# Designing a minibinder for a DUF3990 domain-containing protein

The target is a DUF3990 domain-containing protein from Bacteroidales.

Target sequence: MTTFYHGSPELFDKFDLSKAGDGTGIKFGFGVYLTESEASAVHYSQPRNQPLTKDHYLYTVEIPDLTDDNHLVSAKPVPAAIVQRAKANLGKPIPEEKTRQGKEFRKWLGLTLTGSKKVDVASEKAAAEFLDSIGVFCNVWPQAQSKPDGLKNCAVFNAANVQIVKREHIEINRQGGHFVVVENSIKTI

Starting binder: MTREEKIAALKKFGKAYVKAAGDGDEEDVLDFIDFIALGGSAGSAEFDVSKYPALEDPAFIAELQELLNPDSPDYLTDEEIIKLVLQ

Computed backbone of the complex, before any changes:
Amino acid sequence: MTTFYHGSPELFDKFDLSKAGDGTGIKFGFGVYLTESEASAVHYSQPRNQPLTKDHYLYTVEIPDLTDDNHLVSAKPVPAAIVQRAKANLGKPIPEEKTRQGKEFRKWLGLTLTGSKKVDVASEKAAAEFLDSIGVFCNVWPQAQSKPDGLKNCAVFNAANVQIVKREHIEINRQGGHFVVVENSIKTI
Amino acid sequence: MTREEKIAALKKFGKAYVKAAGDGDEEDVLDFIDFIALGGSAGSAEFDVSKYPALEDPAFIAELQELLNPDSPDYLTDEEIIKLVLQ
Repeated sequence: MTTFYHGSPELFDKFDLSKAGDGTGIKFGFGVYLTESEASAVHYSQPRNQPLTKDHYLYTVEIPDLTDDNHLVSAKPVPAAIVQRAKANLGKPIPEEKTRQGKEFRKWLGLTLTGSKKVDVASEKAAAEFLDSIGVFCNVWPQAQSKPDGLKNCAVFNAANVQIVKREHIEINRQGGHFVVVENSIKTI
Repeated sequence: MTREEKIAALKKFGKAYVKAAGDGDEEDVLDFIDFIALGGSAGSAEFDVSKYPALEDPAFIAELQELLNPDSPDYLTDEEIIKLVLQ
């Protein structure tokens, strides 16, 4: 199991993708958005372009360990094992150029499954459900190409793969362009 | 830095960021804004920050962060930044 964080203005006991619609978009896939950076999760606990919400929560979660063939990396080639599993379950050829990056593969897959002419929520949801069904449970991208930390972000396609292991009520304060936790405000709940 | 210099830098790096991200849409600009807000963190895998050493300087990032602070006279809204970067 690998530890990630999620910030939210909402209190919940488990993630529920049937109610996803927070406005972060679908750029990295349809799913539960997580980060290895606690600071990023704190920043995202406040919805963009809204007055400060009443409450803020920091979720510590666990997901399955990343293996060579159970996830996509957004900007990297799709592993051959994943392409082979997708081909076998799709019943169609997969253009080689669509496997050169995980994000291109995911987008092509969603469009192919739905017949949609443009990437939208429905096409990304279809891609997520298909990928999960063949053992590809998330999409991963680095938080920054900064060399010190190498922290990751991920979009987990099925909420069943995200286990909340700690939940904290936090108070946040704006510091320049971002939010930080107010000292001594953390309460495990 | 002057406000004009901060805006020019934000626009320059914002355009480089969204070009690297590949889609060139408003969500790319919002990702870039978060990248700056978080100190040069949380960004597209395709954006190679090592090509832009100024963005690894905390003092320089702090100057750009003033454009994101609603209490600063330098403040730009997300909508204004989207317009600057995508024009």

All structures and binding effects here are computed, and would need confirming by experiment.

## Around target K27, R48 and G176

Binder E27 grazes target K27, N69 rests on target G176, and D78 forms a salt bridge with target R48 and touches N49. Can I order E27L+N69A+D78E without worrying about losing binding?

Prediction: No, binding likely drops. The variant has no reliable pose, so its contacts cannot be read. The starting binder remains the reference, the best design so far.

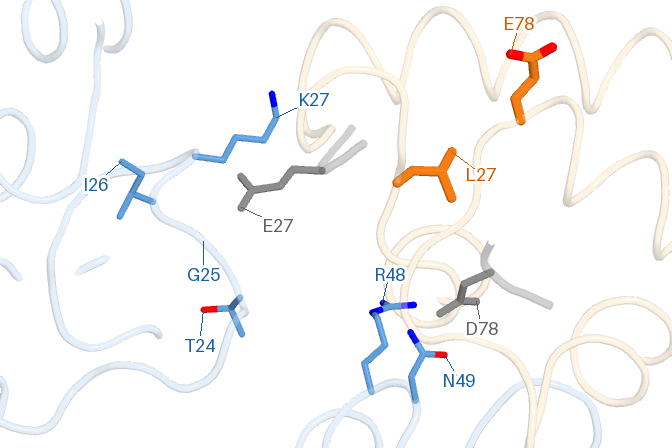
D78E and E27L on the reference pose near target K27, R48 and N49, with old side chains gray, new ones orange and target residues blue. These views use one predicted model apiece and draw its polar contacts as dashes; the description keeps to bonds found in a majority of the models.

Binder A21, in helix 1, brushes target K27 and K103, while N69 meets target G176. Does A21V+N69D show enhanced affinity over the reference?

Prediction: No, diminished. The placement is again uncertain, and neither substitution can be blamed individually.

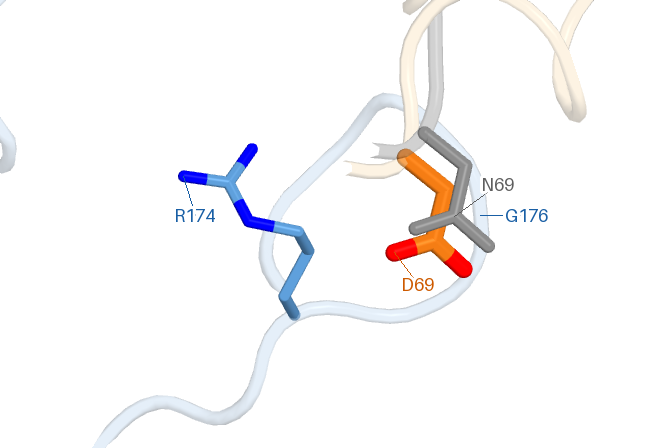
N69D near target R174 and G176.

Binder loop residue A42 lies against target Q143, and Q65 in helix 3 skims target G176 and G177. Is A42G+Q65D beneficial, detrimental or neutral?

Prediction: Strongly beneficial, and this becomes the reference. Binder G42 and G43 form backbone hydrogen bonds with target A144, and F35 packs there too, although A45 loses its bond to target Q145. D65 hydrogen-bonds to the target's G177 backbone, and binder D25 gains a salt bridge with target K27. Better pairing with exposed target backbone may explain the gain.

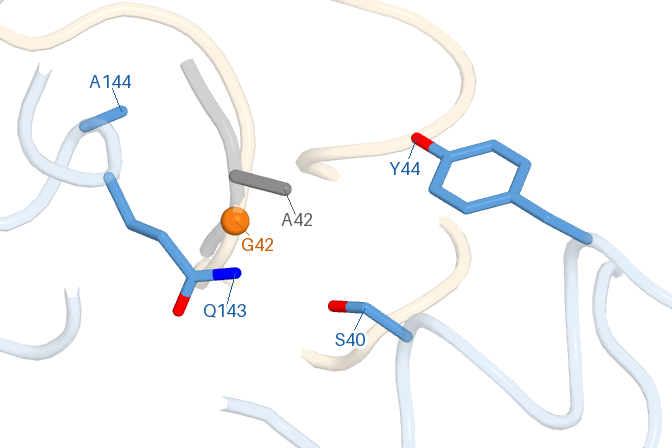
A42G near target S40, Y44, Q143 and A144.

Binder L30 leans on target R48, P70 leans on target R174, and D48 has no lasting contact. Can I order L30Y+D48G+P70Q without risking binding?

Prediction: No, binding likely falls sharply. No dependable pose emerges. Losing proline and adding glycine could loosen two loops, but the bulky tyrosine is also a suspect.

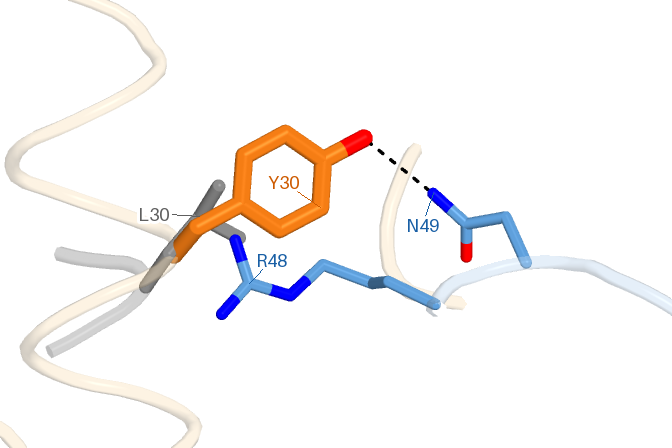
L30Y near target R48 and N49.

Binder L68, in helix 3, lightly touches target R174 and G177, and neighboring N69 sits on target G176. Does L68V+N69D enhance affinity?

Prediction: Yes, enhanced, and both are carried forward. Local contacts change little, while binder E56 gains a hydrogen bond to target S146. The acid may suit nearby target R174, but N69D also appeared in a losing variant, so context seems to matter.

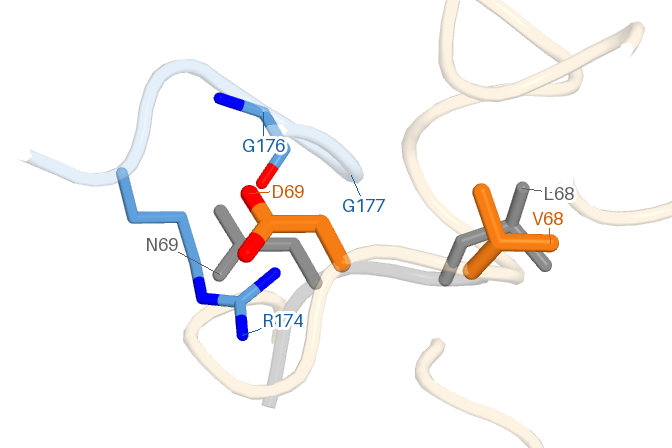
N69D and L68V near target R174, G176 and G177.

## The target's 141–146 stretch and the helix contacts

Binder A45 grazes target P142, E56 hydrogen-bonds to target S146, and V68 brushes target G177. Which label fits A45I+E56L+V68N: beneficial, detrimental or neutral?

Prediction: Strongly detrimental. I45 gains a backbone bond with target A144, but L56 can only pack against target S146. N68 still scarcely meets the target, so its polar side chain may instead disturb the binder's own packing.

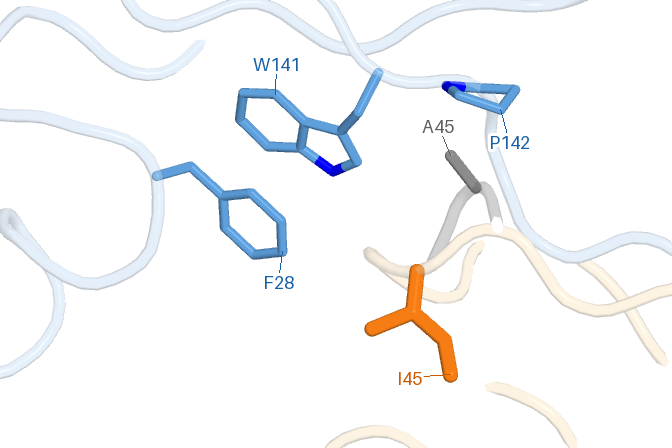
A45I near target F28, W141 and P142.

Binder D65 and D69 both touch target G176, and D65 bonds to the target's G177 backbone. Is D65M+D69A safe to order?

Prediction: No, binding likely drops. A69 keeps its contact, but M65 loses hold, and binder V49 and E56 let go of target S146. Methionine is a poor substitute for a carboxylate as a hydrogen-bond acceptor, which may account for the decline.

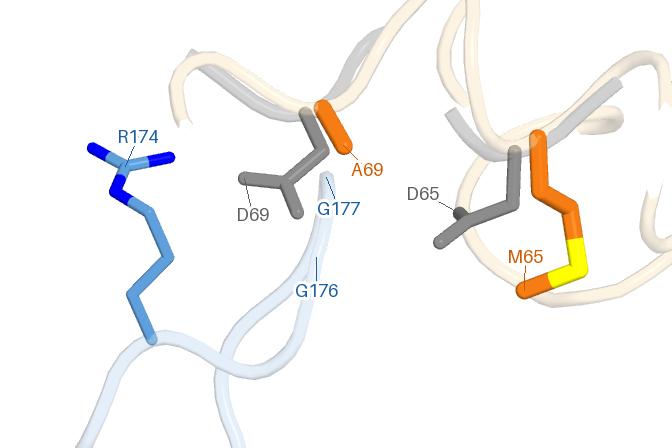
D69A and D65M near target R174, G176 and G177.

Binder L30 packs against target R48 and bonds to it through its backbone, while D78 pairs with target R48 and N49. Does L30K+D78E improve affinity?

Prediction: No, it is greatly diminished. E78 preserves both interactions, whereas K30 keeps only the packing. Placing a positive lysine beside the target's arginine is a plausible cause.

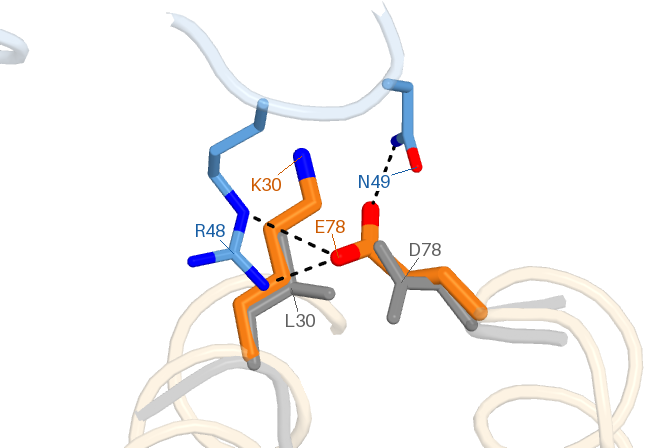
D78E and L30K near target R48 and N49.

Binder L38, in helix 2, nestles against target S40, H43 and H178. Binder Y17 and V68 just reach target A144 and G177, respectively. Is Y17N+L38K+V68T beneficial, detrimental or neutral?

Prediction: Strongly detrimental, with no trustworthy pose. All three replacements are more polar, and a charge in the leucine's snug site may be especially costly.

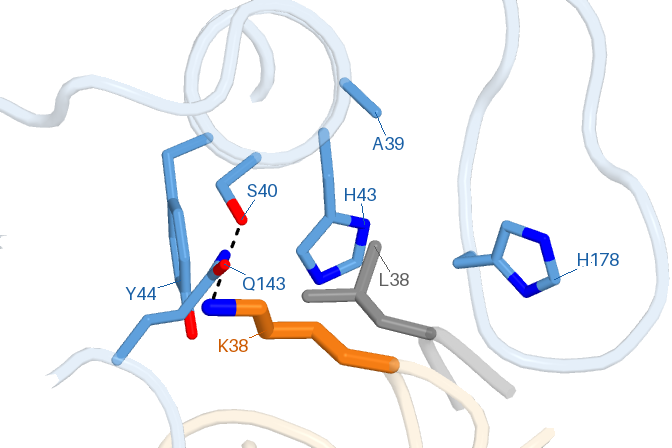
L38K near target S40, H43, Y44 and H178.

Binder E27 rests on target K27, while A37 packs against target G177 and makes a backbone bond to H178. Can I order E27D+A37V without losing binding?

Prediction: No, a large drop is likely. D27 keeps its contact and V37 adds target H43 and H178 to its packing, so the contacts offer little explanation. Both new residues favor helices less, which could unsettle helix 2.

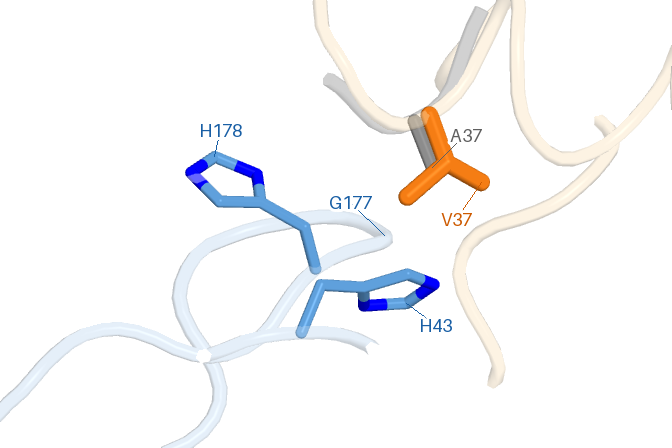
A37V near target H43, G177 and H178.

Binder D23 forms salt bridges with target K27 and K107, and A45 skims target P142. Does D23E+A45V show enhanced affinity?

Prediction: No, diminished. E23 retains only the K107 bridge, and V45 merely brushes target residues 141–144. The shorter aspartate may be better placed to engage both lysines.

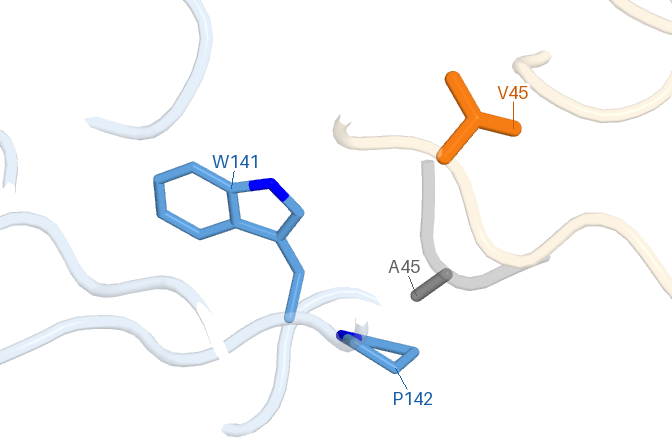
A45V near target W141 and P142.

Binder K19 makes no steady contact, while L38 fits against target S40, H43 and H178. Which label suits K19A+L38P: beneficial, detrimental or neutral?

Prediction: Strongly detrimental. The binder cannot be placed with confidence. Proline probably distorts helix 2 and, like lysine, fails to replace leucine's packing, though neither is tested alone.

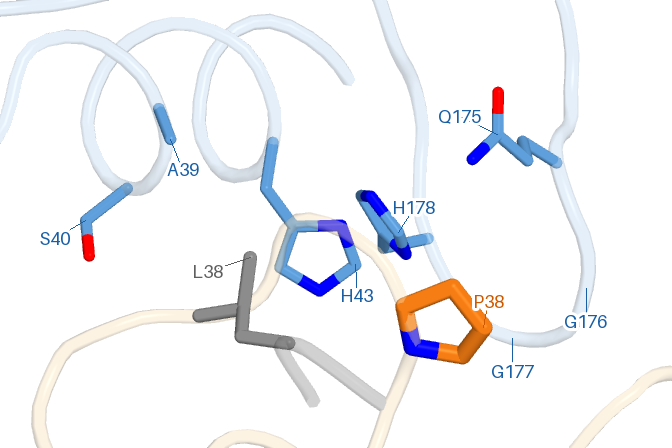
L38P on the reference pose near target S40, H43 and H178.

## Target K103, R174, A144 and R48

Binder A21 grazes target K103, D71 grazes target R174, and G24 has no stable partner. Can I order A21V+G24H+D71E without worrying about binding?

Prediction: Yes, binding should improve, making this the reference. V21's backbone bonds to target K103 and E71 packs against target R174, perhaps helped by its longer reach. H24 stays free of the target. Binder E56 loses its bond to target S146, so that bond appears dispensable. A21V appeared in an earlier losing pair, so the credit belongs to the combination.

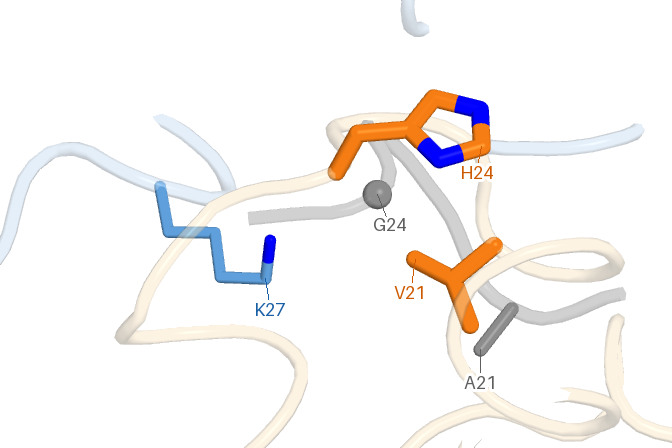
A21V and G24H near target K27.

Binder F35 and F47 both press on target A144. Does F35Y+F47Q enhance affinity?

Prediction: No, it is greatly diminished. Both leave target A144, and binder A45 loses its packing and backbone bond with target P142. New hydrogen bonds elsewhere do not compensate, suggesting that this alanine prefers nonpolar neighbors.

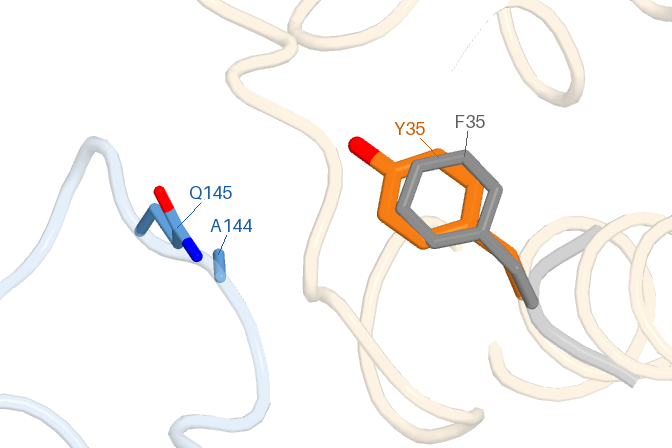
F35Y near target A144 and Q145.

Binder G42 pairs backbone to backbone with target A144, and D69 touches target G176. Is G42H+D69N beneficial, detrimental or neutral?

Prediction: Neutral, so the reference stands. Both contacts survive. H42 adds hydrogen bonds to target S40 and Y44, but binder D34 stops packing on Y44, possibly an even trade. Neither glycine at 42 nor charge at 69 looks essential.

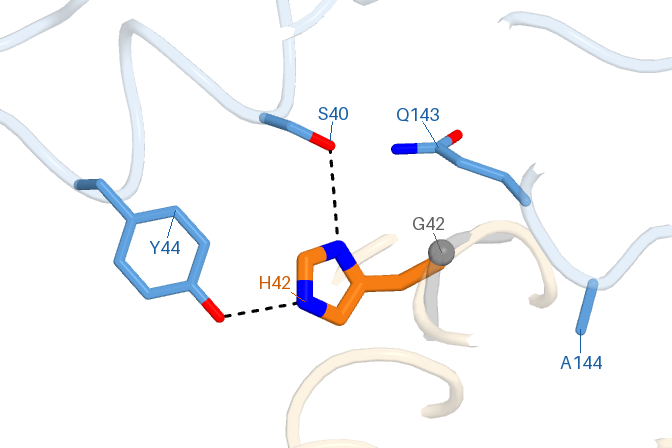
G42H near target S40, Y44, Q143 and A144.

Binder D34 hydrogen-bonds to target H43 and Y44, and shares salt bridges to target R48 with binder D78. Binder E71 lies on target R174. Is D34S+E71I+D78G safe to order?

Prediction: No, binding likely falls sharply, and no reliable pose remains. Removing three acids beside target arginines probably dismantles important polar contacts.

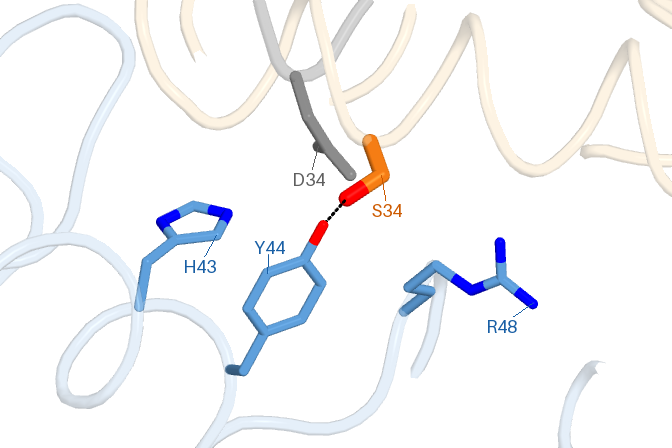
D34S near target H43, Y44 and R48.

Binder V21 bonds through its backbone to target K103, D31 skims target K27 and F28, and V68 brushes target G177. Does V21L+D31R+V68A raise affinity?

Prediction: No, it is greatly diminished. R31 packs on target F28 and P142, but the binder shifts, losing its bonds to target K103 and H43, F35's packing on target A144 and L38's on target H178. The long, positive arginine may push it out of position.

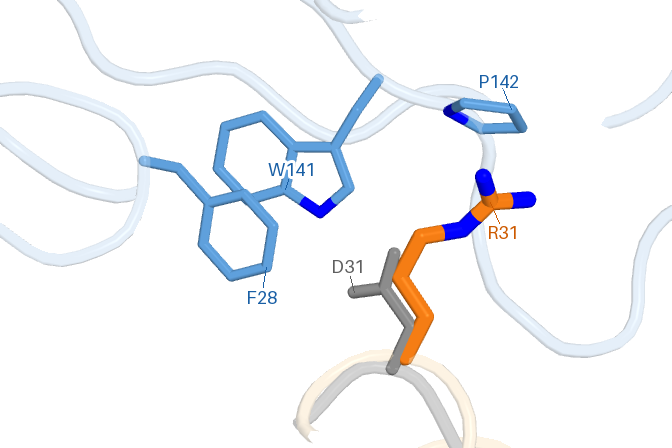
D31R near target F28, W141 and P142, with the reference laid onto the variant's pose.

Binder D69 and P70 rest on target G176 and R174, respectively. Is D69L+P70F beneficial, detrimental or neutral?

Prediction: Strongly detrimental, with no dependable placement. Both variants that replace P70 fare badly, so its rigidity may help shape this loop, although each carries other changes.

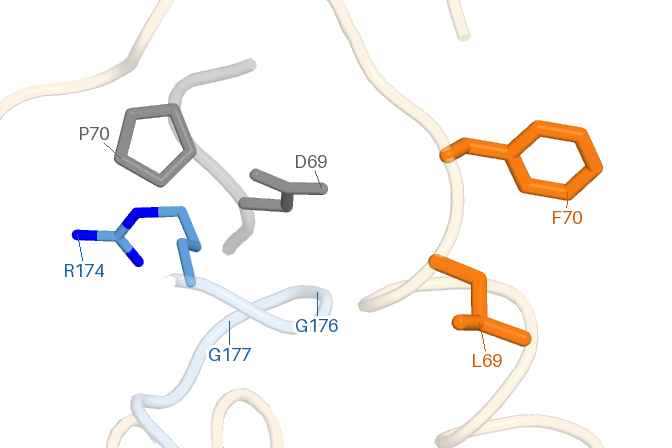
P70F and D69L on the reference pose near target R174, G176 and G177.

## What the target wants

The best design carries A21V+G24H+A42G+Q65D+L68V+N69D+D71E. It is predicted to bind far better than the starting binder, with a confidently modelled interface.

Final binder: MTREEKIAALKKFGKAYVKAVGDHDEEDVLDFIDFIALGGSGGSAEFDVSKYPALEDPAFIAELDELVDPESPDYLTDEEIIKLVLQ

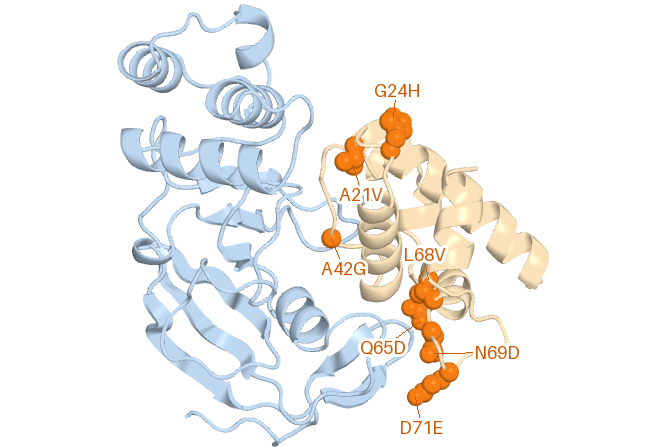
The final complex, with the target pale blue, the binder pale orange and side chains that differ from the start as orange spheres.

The predictions favor acids facing the target's positive residues: binder D23, D25 and D28 at target K27, D23 also at K107, E46 at K103, and D34 and D78 at R48. They favor nonpolar packing from binder L38 at target S40, H43 and H178, from F35 and F47 at target A144, and from L30 at target R48.

Backbone contacts also appear to carry the interface. Binder residues 40–45 pair with the target's 142–146 stretch, and D65 accepts a hydrogen bond from target G177, with P70 and E71 alongside target R174. Alanine is favored at binder positions 37 and 45, while 42 and 69 allow some variation.

The predictions argue against positive charge at binder positions 30, 31 and 38, proline at 38, more polar replacements for the two phenylalanines, and removing the acids around target R48. Extra contacts alone do not ensure better predicted binding. Because every variant combines substitutions, these preferences remain inferences.